The target is a glutaredoxin domain-containing protein from Magnoliopsida.

Target sequence: MDRVMKMASERGVVIFTLNSCCMCHTVTRLFTDLGVNALVHELDHDPKGKEMEKALLKLLGKGPPVPAVFIGGKLVGGTNKVMSLHLGGELVPMIRNAGALWL

Starting minibinder: SRRRKKQILQIIYRLFVDFIRRKAKQMSPRAFRKHLEDFVAELRFMGLHHAANRLEQLLKENRGKSPEELAEIFIKTFKEAIEEQ

A model of the two together, with the target as the first chain:
Amino acid sequence: MDRVMKMASERGVVIFTLNSCCMCHTVTRLFTDLGVNALVHELDHDPKGKEMEKALLKLLGKGPPVPAVFIGGKLVGGTNKVMSLHLGGELVPMIRNAGALWL
Amino acid sequence: SRRRKKQILQIIYRLFVDFIRRKAKQMSPRAFRKHLEDFVAELRFMGLHHAANRLEQLLKENRGKSPEELAEIFIKTFKEAIEEQ
């Protein structure tokens, strides 16, 4: 839990991923296309990755532990939440408020 | 709503295609199939049941395909499922 929250605060947008996860790459690409320099953390390359997956599952409540997106140090959610916010026009303002957007 | 689901699928599709074509060239048939199965499970978790059903059935029907062949069939079926949404 502490490692997740500490890393989630290191940048305006932080995405926890597994390199093996297709949806993780899809979500990461969305942020790249929006002009965001997100911190992408691959759990499968972290020695504490399994502990962090458990923490993310607890934070998300249901579903897969990745992708897990934090904006401004606050959990936004997984794929469904991110896509819904994007379509609702809320994602870009949230990123901008966290100081993570170039424009 | 049905419109919102279609829009989500269109975004995922656009971001997915290039990635999965690259992975098809890099992975064994078993590993590649597992990645697609996991992807379908995630679509189902998101409530995108029509797309998940179509893609799951495609994976069952195409067990002998190479990763590159399977990727192209998957991409085509995914696009069809979106239009049907």

The structures and binding outcomes here are all predictions, with no measured affinities behind them.

## Mutant 1: I8E

The predicted effect of I8E is negative. In the binder's first helix, Ile8 rests against the target's Met83 and Leu87. Glutamate keeps only Met83, and binder Glu42 loses target Pro64. A charge probably sits poorly on this greasy patch, and the starting design remains the incumbent, the best so far.

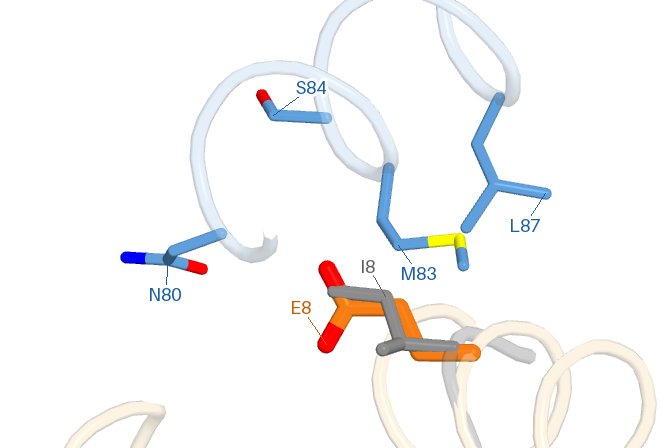
I8E beside target Met83 and Leu87, with the old side chain in gray, the new one in orange and target residues in blue. Each close-up shows one of several predicted models, with close polar atoms joined by dashes; the text follows the consensus of the predictions, so the two can differ.

## Mutant 2: M46R

M46R is strongly disfavored by the calculation. Met46, in the binder's second helix, lies against target Thr79 and Asn80, while the arginine mutant cannot be placed reliably. The site may have no room for a large charged group.

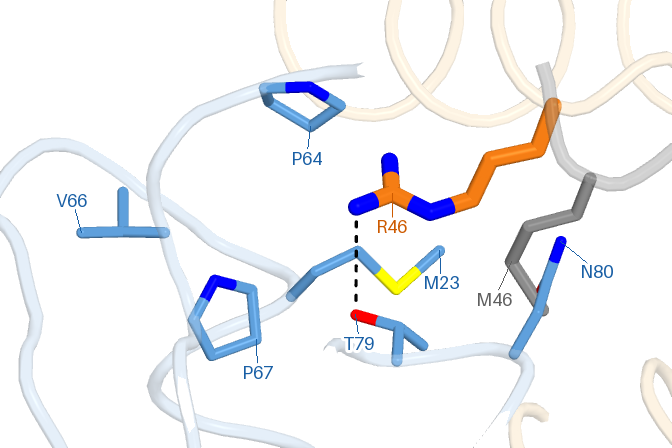
M46R among target residues including Met23, Thr79 and Asn80.

## Mutant 3: F45E

With F45E, computed binding goes down. Phe45 in the second helix covers a target loop at Lys62, Gly63 and Pro64, but glutamate reaches only Gly63. The loop seems to suit a broad ring better than an acid, despite its lysine.

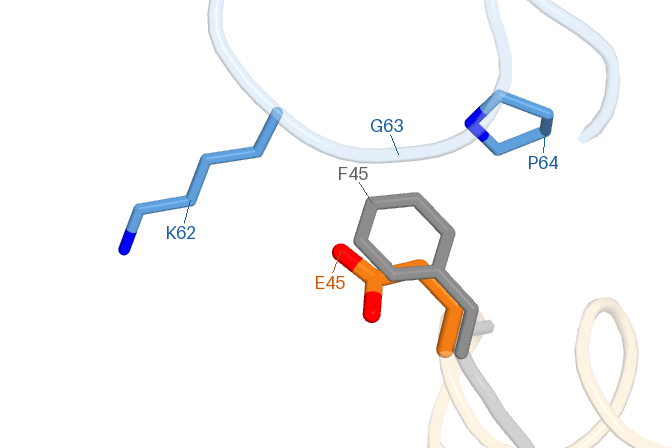
F45E next to target Lys62, Gly63 and Pro64.

## Mutant 4: E42M

E42M comes out behind in the prediction. Glutamate and methionine both touch target Met23 and Pro64 from the second helix, so the greasier residue gains no partners. Elsewhere, binder Arg22 ends up near target Arg29, and repulsion between these positive charges may contribute.

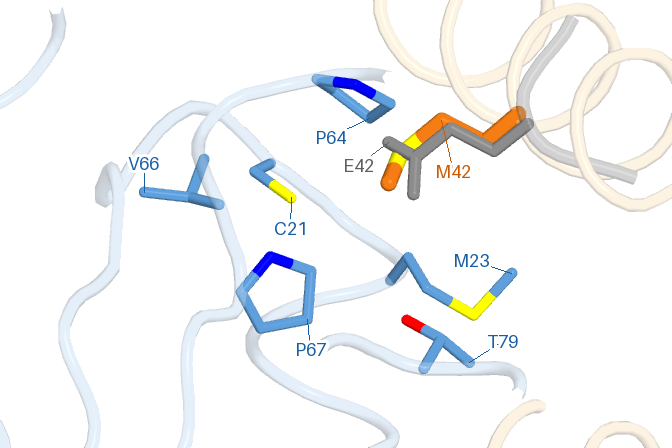
E42M with nearby target residues, including Met23 and Pro64.

## Mutant 5: I20M

I20M leaves predicted binding about the same. Ile20 in the first helix only grazes target Cys22, and methionine makes no lasting contact, so little appears to be at stake. The change is not kept.

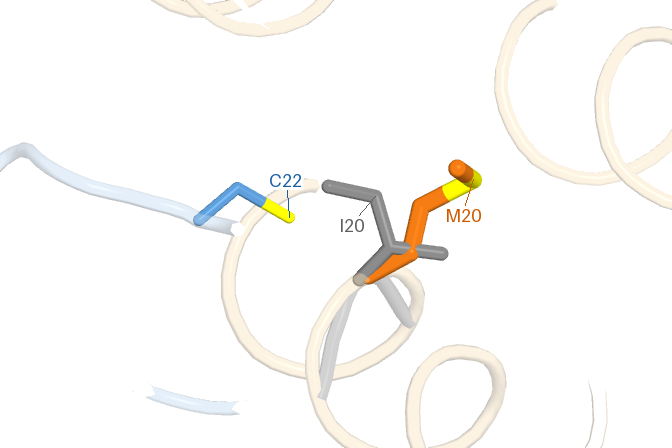
I20M and target Cys22.

## Mutant 6: I12Q

The modelled interaction gets much weaker with I12Q. Ile12 in the first helix leans on target Met23. Glutamine retains that contact and hydrogen-bonds to target Thr26, while binder Phe16 and Leu43 pick up Thr26 and Met23, respectively. However, binder His35 loses its hydrogen bond to the target's Ser20 backbone, and binder Glu42 loses target Pro64. The additions apparently cannot make up for these losses and the missing isoleucine.

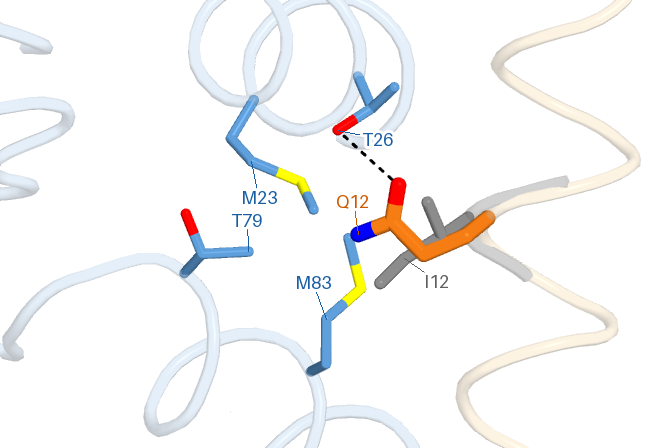
I12Q near target Met23, Thr26, Thr79 and Met83.

## Mutant 7: I12M

I12M also falls far behind in the prediction. Methionine meets target Met23 just as isoleucine does, so the contacts do not explain the drop. Together with the glutamine result, it suggests that isoleucine's compact, branched shape matters.

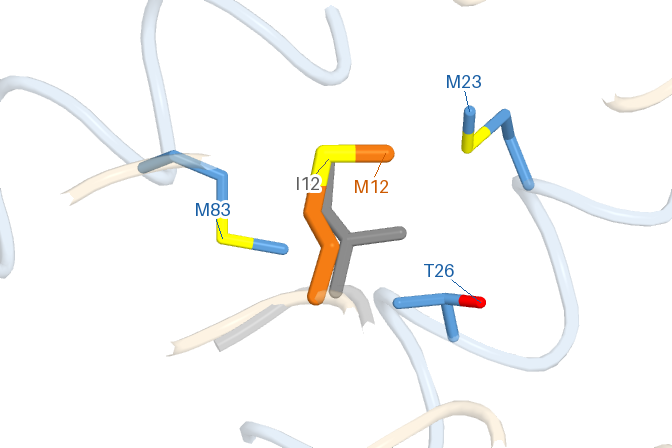
I12M beside target Met23, Thr26 and Met83.

## Mutant 8: F16V

With F16V, computed binding goes up sharply, and this mutant becomes the incumbent. Phe16 in the first helix merely brushes target Thr26, whereas valine settles against target Cys22. Binder Leu15 gains a backbone hydrogen bond to target His25, and binder Phe19 reaches target Ser20 and Cys21, though binder Glu42 lets go of target Pro64. Removing the bulky ring plausibly lets the helix seat better.

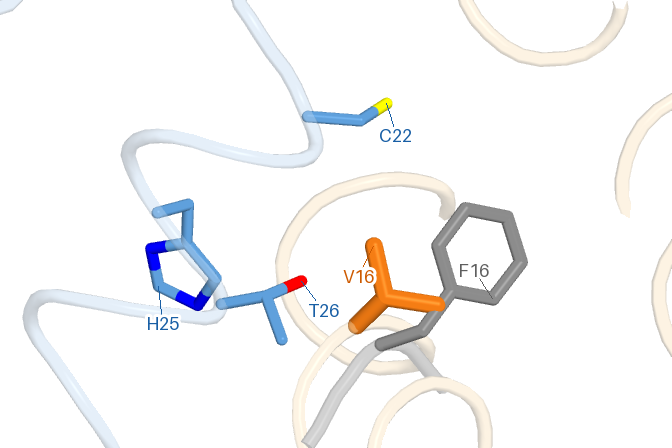
F16V with target Cys22, His25 and Thr26.

## Mutant 9: F39M

F39M is disfavored by the calculation relative to the new incumbent. Like Phe39, methionine contacts target Cys22 and Met23 from the second helix, but binder Phe19 loses target Ser20. The rigid ring may fill this space better and help position its neighbours.

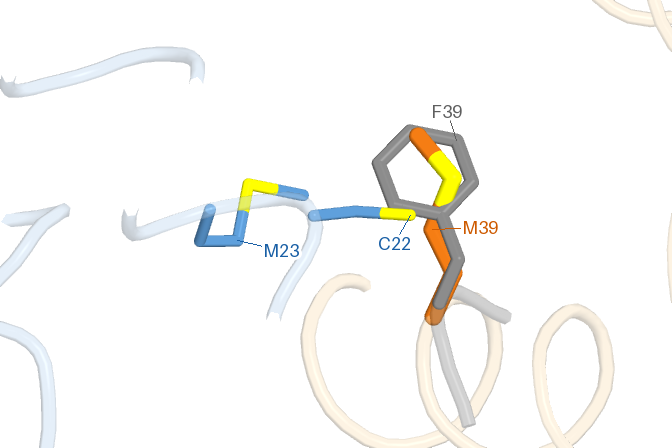
F39M beside target Cys22 and Met23.

## Mutant 10: F45L

The predicted effect of F45L is strongly negative. Where phenylalanine spans the target loop from Lys62 to Pro64, leucine just skims Pro64, and binder Phe19 also loses target Ser20 and Cys21. With both an acid and an aliphatic residue falling short, the flat aromatic face looks important.

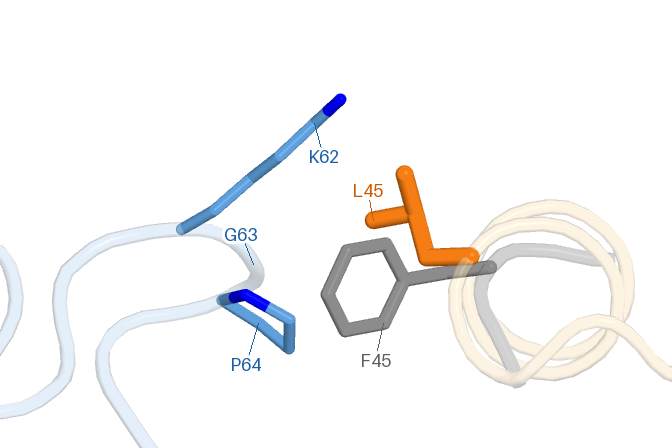
F45L alongside target Lys62, Gly63 and Pro64.

## Mutant 11: L15V

L15V makes the modelled interaction much weaker. Leu15 in the first helix nestles among target Thr26, Arg29 and Leu30. Valine touches His25, Thr26 and Arg29, but gives up Leu30 and the backbone hydrogen bond to His25.

The pose shifts too: binder Ser1, Arg4 and Gln7 make new contacts at target His86 or Leu87, while Gln7 leaves Leu87 and binder Ile11 leaves both Met83 and Leu87. Leucine's reach probably anchors the helix.

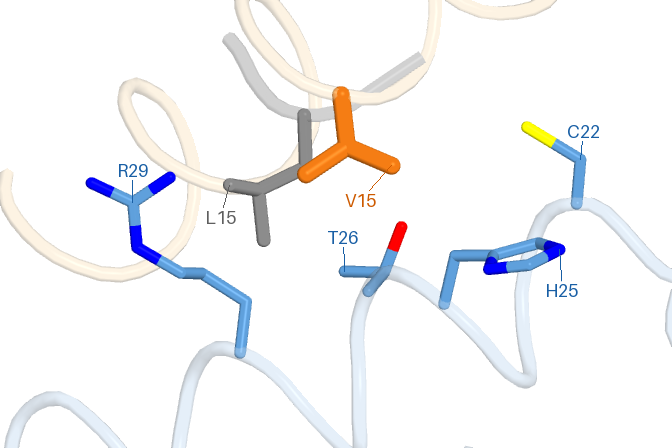
L15V near target His25, Thr26 and Arg29, with the old binder superimposed on the new pose.

## Mutant 12: I11Q

I11Q comes out far behind in the prediction. Ile11 in the first helix shares target Met83 and Leu87 with binder Ile8, and with glutamine no dependable bound arrangement emerges. As with I8E, a polar group seems ill suited to this patch.

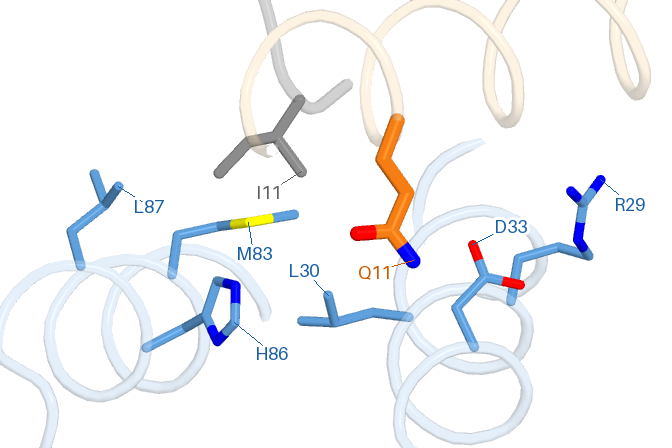
I11Q overlaid on the earlier design's pose, near target Leu30, Met83 and Leu87.

## Mutant 13: E42D

E42D is favored by the calculation and joins F16V in the incumbent. Both acids touch target Met23, so the contacts offer no explanation. Given the earlier methionine result, a short acidic side chain may simply fit this part of the second helix better than a long one.

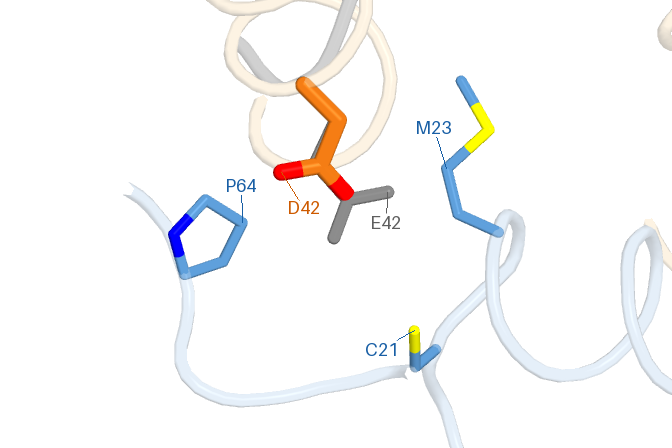
E42D with target Cys21, Met23 and Pro64.

## Mutant 14: D18P

Computed binding goes down with D18P. Asp18 in the first helix hydrogen-bonds to target His25 and forms a salt bridge with target Arg29, and proline does neither. Binder Leu15 also loses its bond to His25, and binder Met46 its contact with target Met23. Proline's tendency to distort helices may add to the cost.

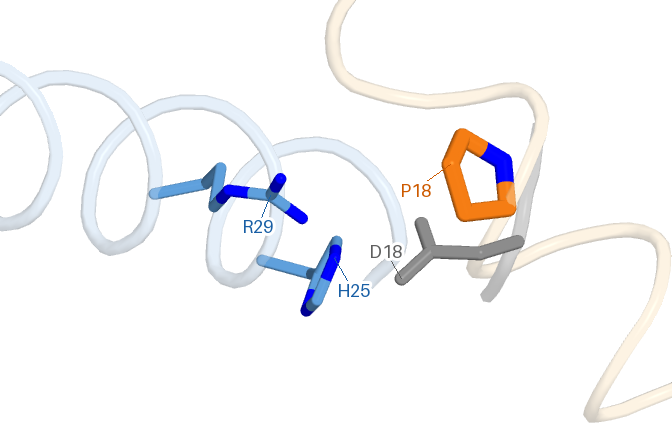
D18P beside target His25 and Arg29.

## Mutant 15: F39K

F39K has a large negative effect in the prediction. It removes the ring lying against target Cys22 and Met23, and the mutant's placement becomes uncertain. Burying a charge against these sulfur-bearing residues is likely costlier than the earlier nonpolar swap to methionine.

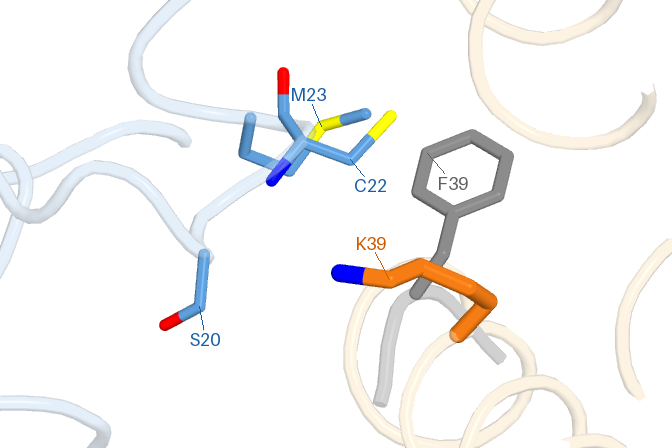
F39K near target Ser20, Cys22 and Met23.

## Mutant 16: R22Q

R22Q is roughly neutral in the calculation, and the incumbent stays. Binder Arg22, in the first helix, has only a glancing contact with target His25, and glutamine finds no steady partner.

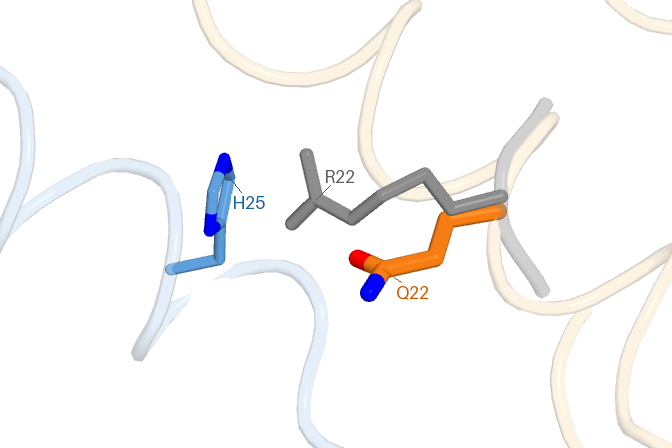
R22Q and target His25.

## Mutant 17: M46L

The modelled interaction gets weaker with M46L. Both residues contact target Met23, Thr79 and Asn80, leaving the difference unexplained. Since arginine also fares poorly, the site may prefer a side chain that is both flexible and uncharged.

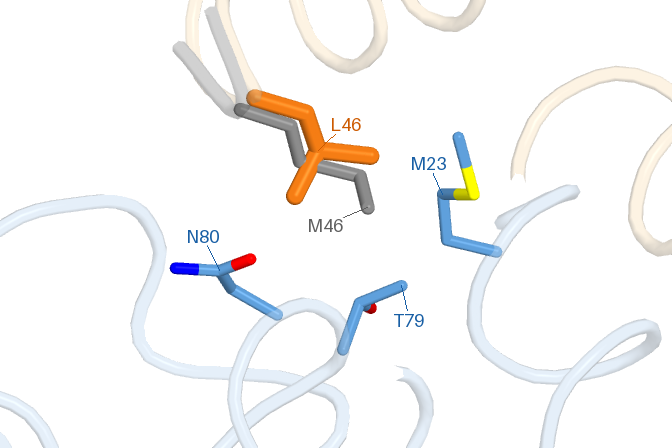
M46L among target Met23, Thr79 and Asn80.

## Mutant 18: R22A

R22A comes out about level in the prediction and is not carried forward. Alanine gives up arginine's faint contact with target His25 at no evident cost, again suggesting that this binder position is peripheral.

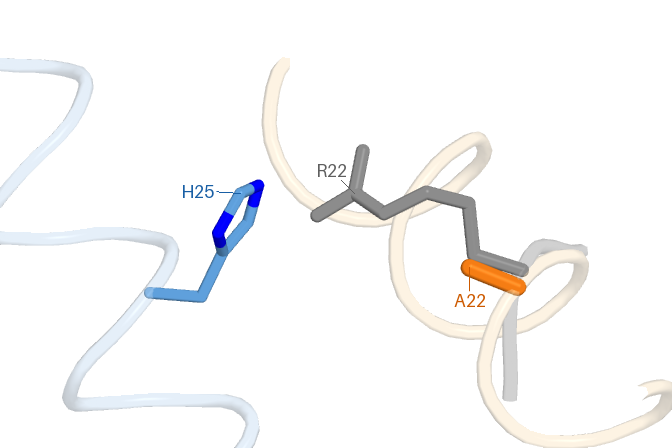
R22A next to target His25.

## The final design

The best design overall is F16V/E42D, which comes out far ahead of the start in the prediction and has a confidently modelled interface.

Final sequence: SRRRKKQILQIIYRLVVDFIRRKAKQMSPRAFRKHLEDFVADLRFMGLHHAANRLEQLLKENRGKSPEELAEIFIKTFKEAIEEQ

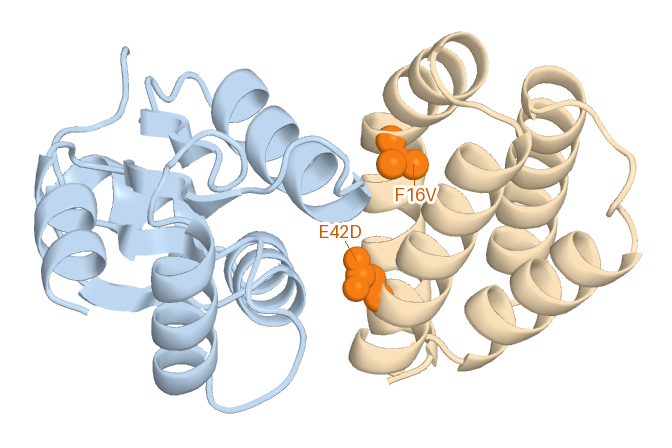
The final complex, with the target in pale blue, the binder in pale orange and the F16V/E42D side chains as orange spheres.

## What this target wants

The predictions favor a nonpolar stripe along the binder's first helix: Ile8 and Ile11 on target Met83 and Leu87, branched Ile12 on Met23 and Thr26, and Leu15 reaching to Leu30. Compact valine is much preferred to phenylalanine at binder position 16, and with it Phe19 spreads over target Ser20, Cys21, Cys22 and His25. Charges pair up alongside, binder Asp18 with target Arg29 and binder Arg14 with target Asp33, although no mutant tests the latter pair.

On the second helix, the calculation prefers aromatic rings at 39, against target Cys22 and Met23, and at 45, across the target's Lys62 to Pro64 loop. It also favors a short acid at 42 and methionine at 46. Binder positions 20 and 22 appear tolerant of the changes tried.

The predictions argue against polar or charged residues at the nonpolar anchors, and against proline in place of Asp18. Even mild swaps such as I12M, L15V and F45L carry large predicted costs, so side-chain shape needs as much care as hydrophobicity.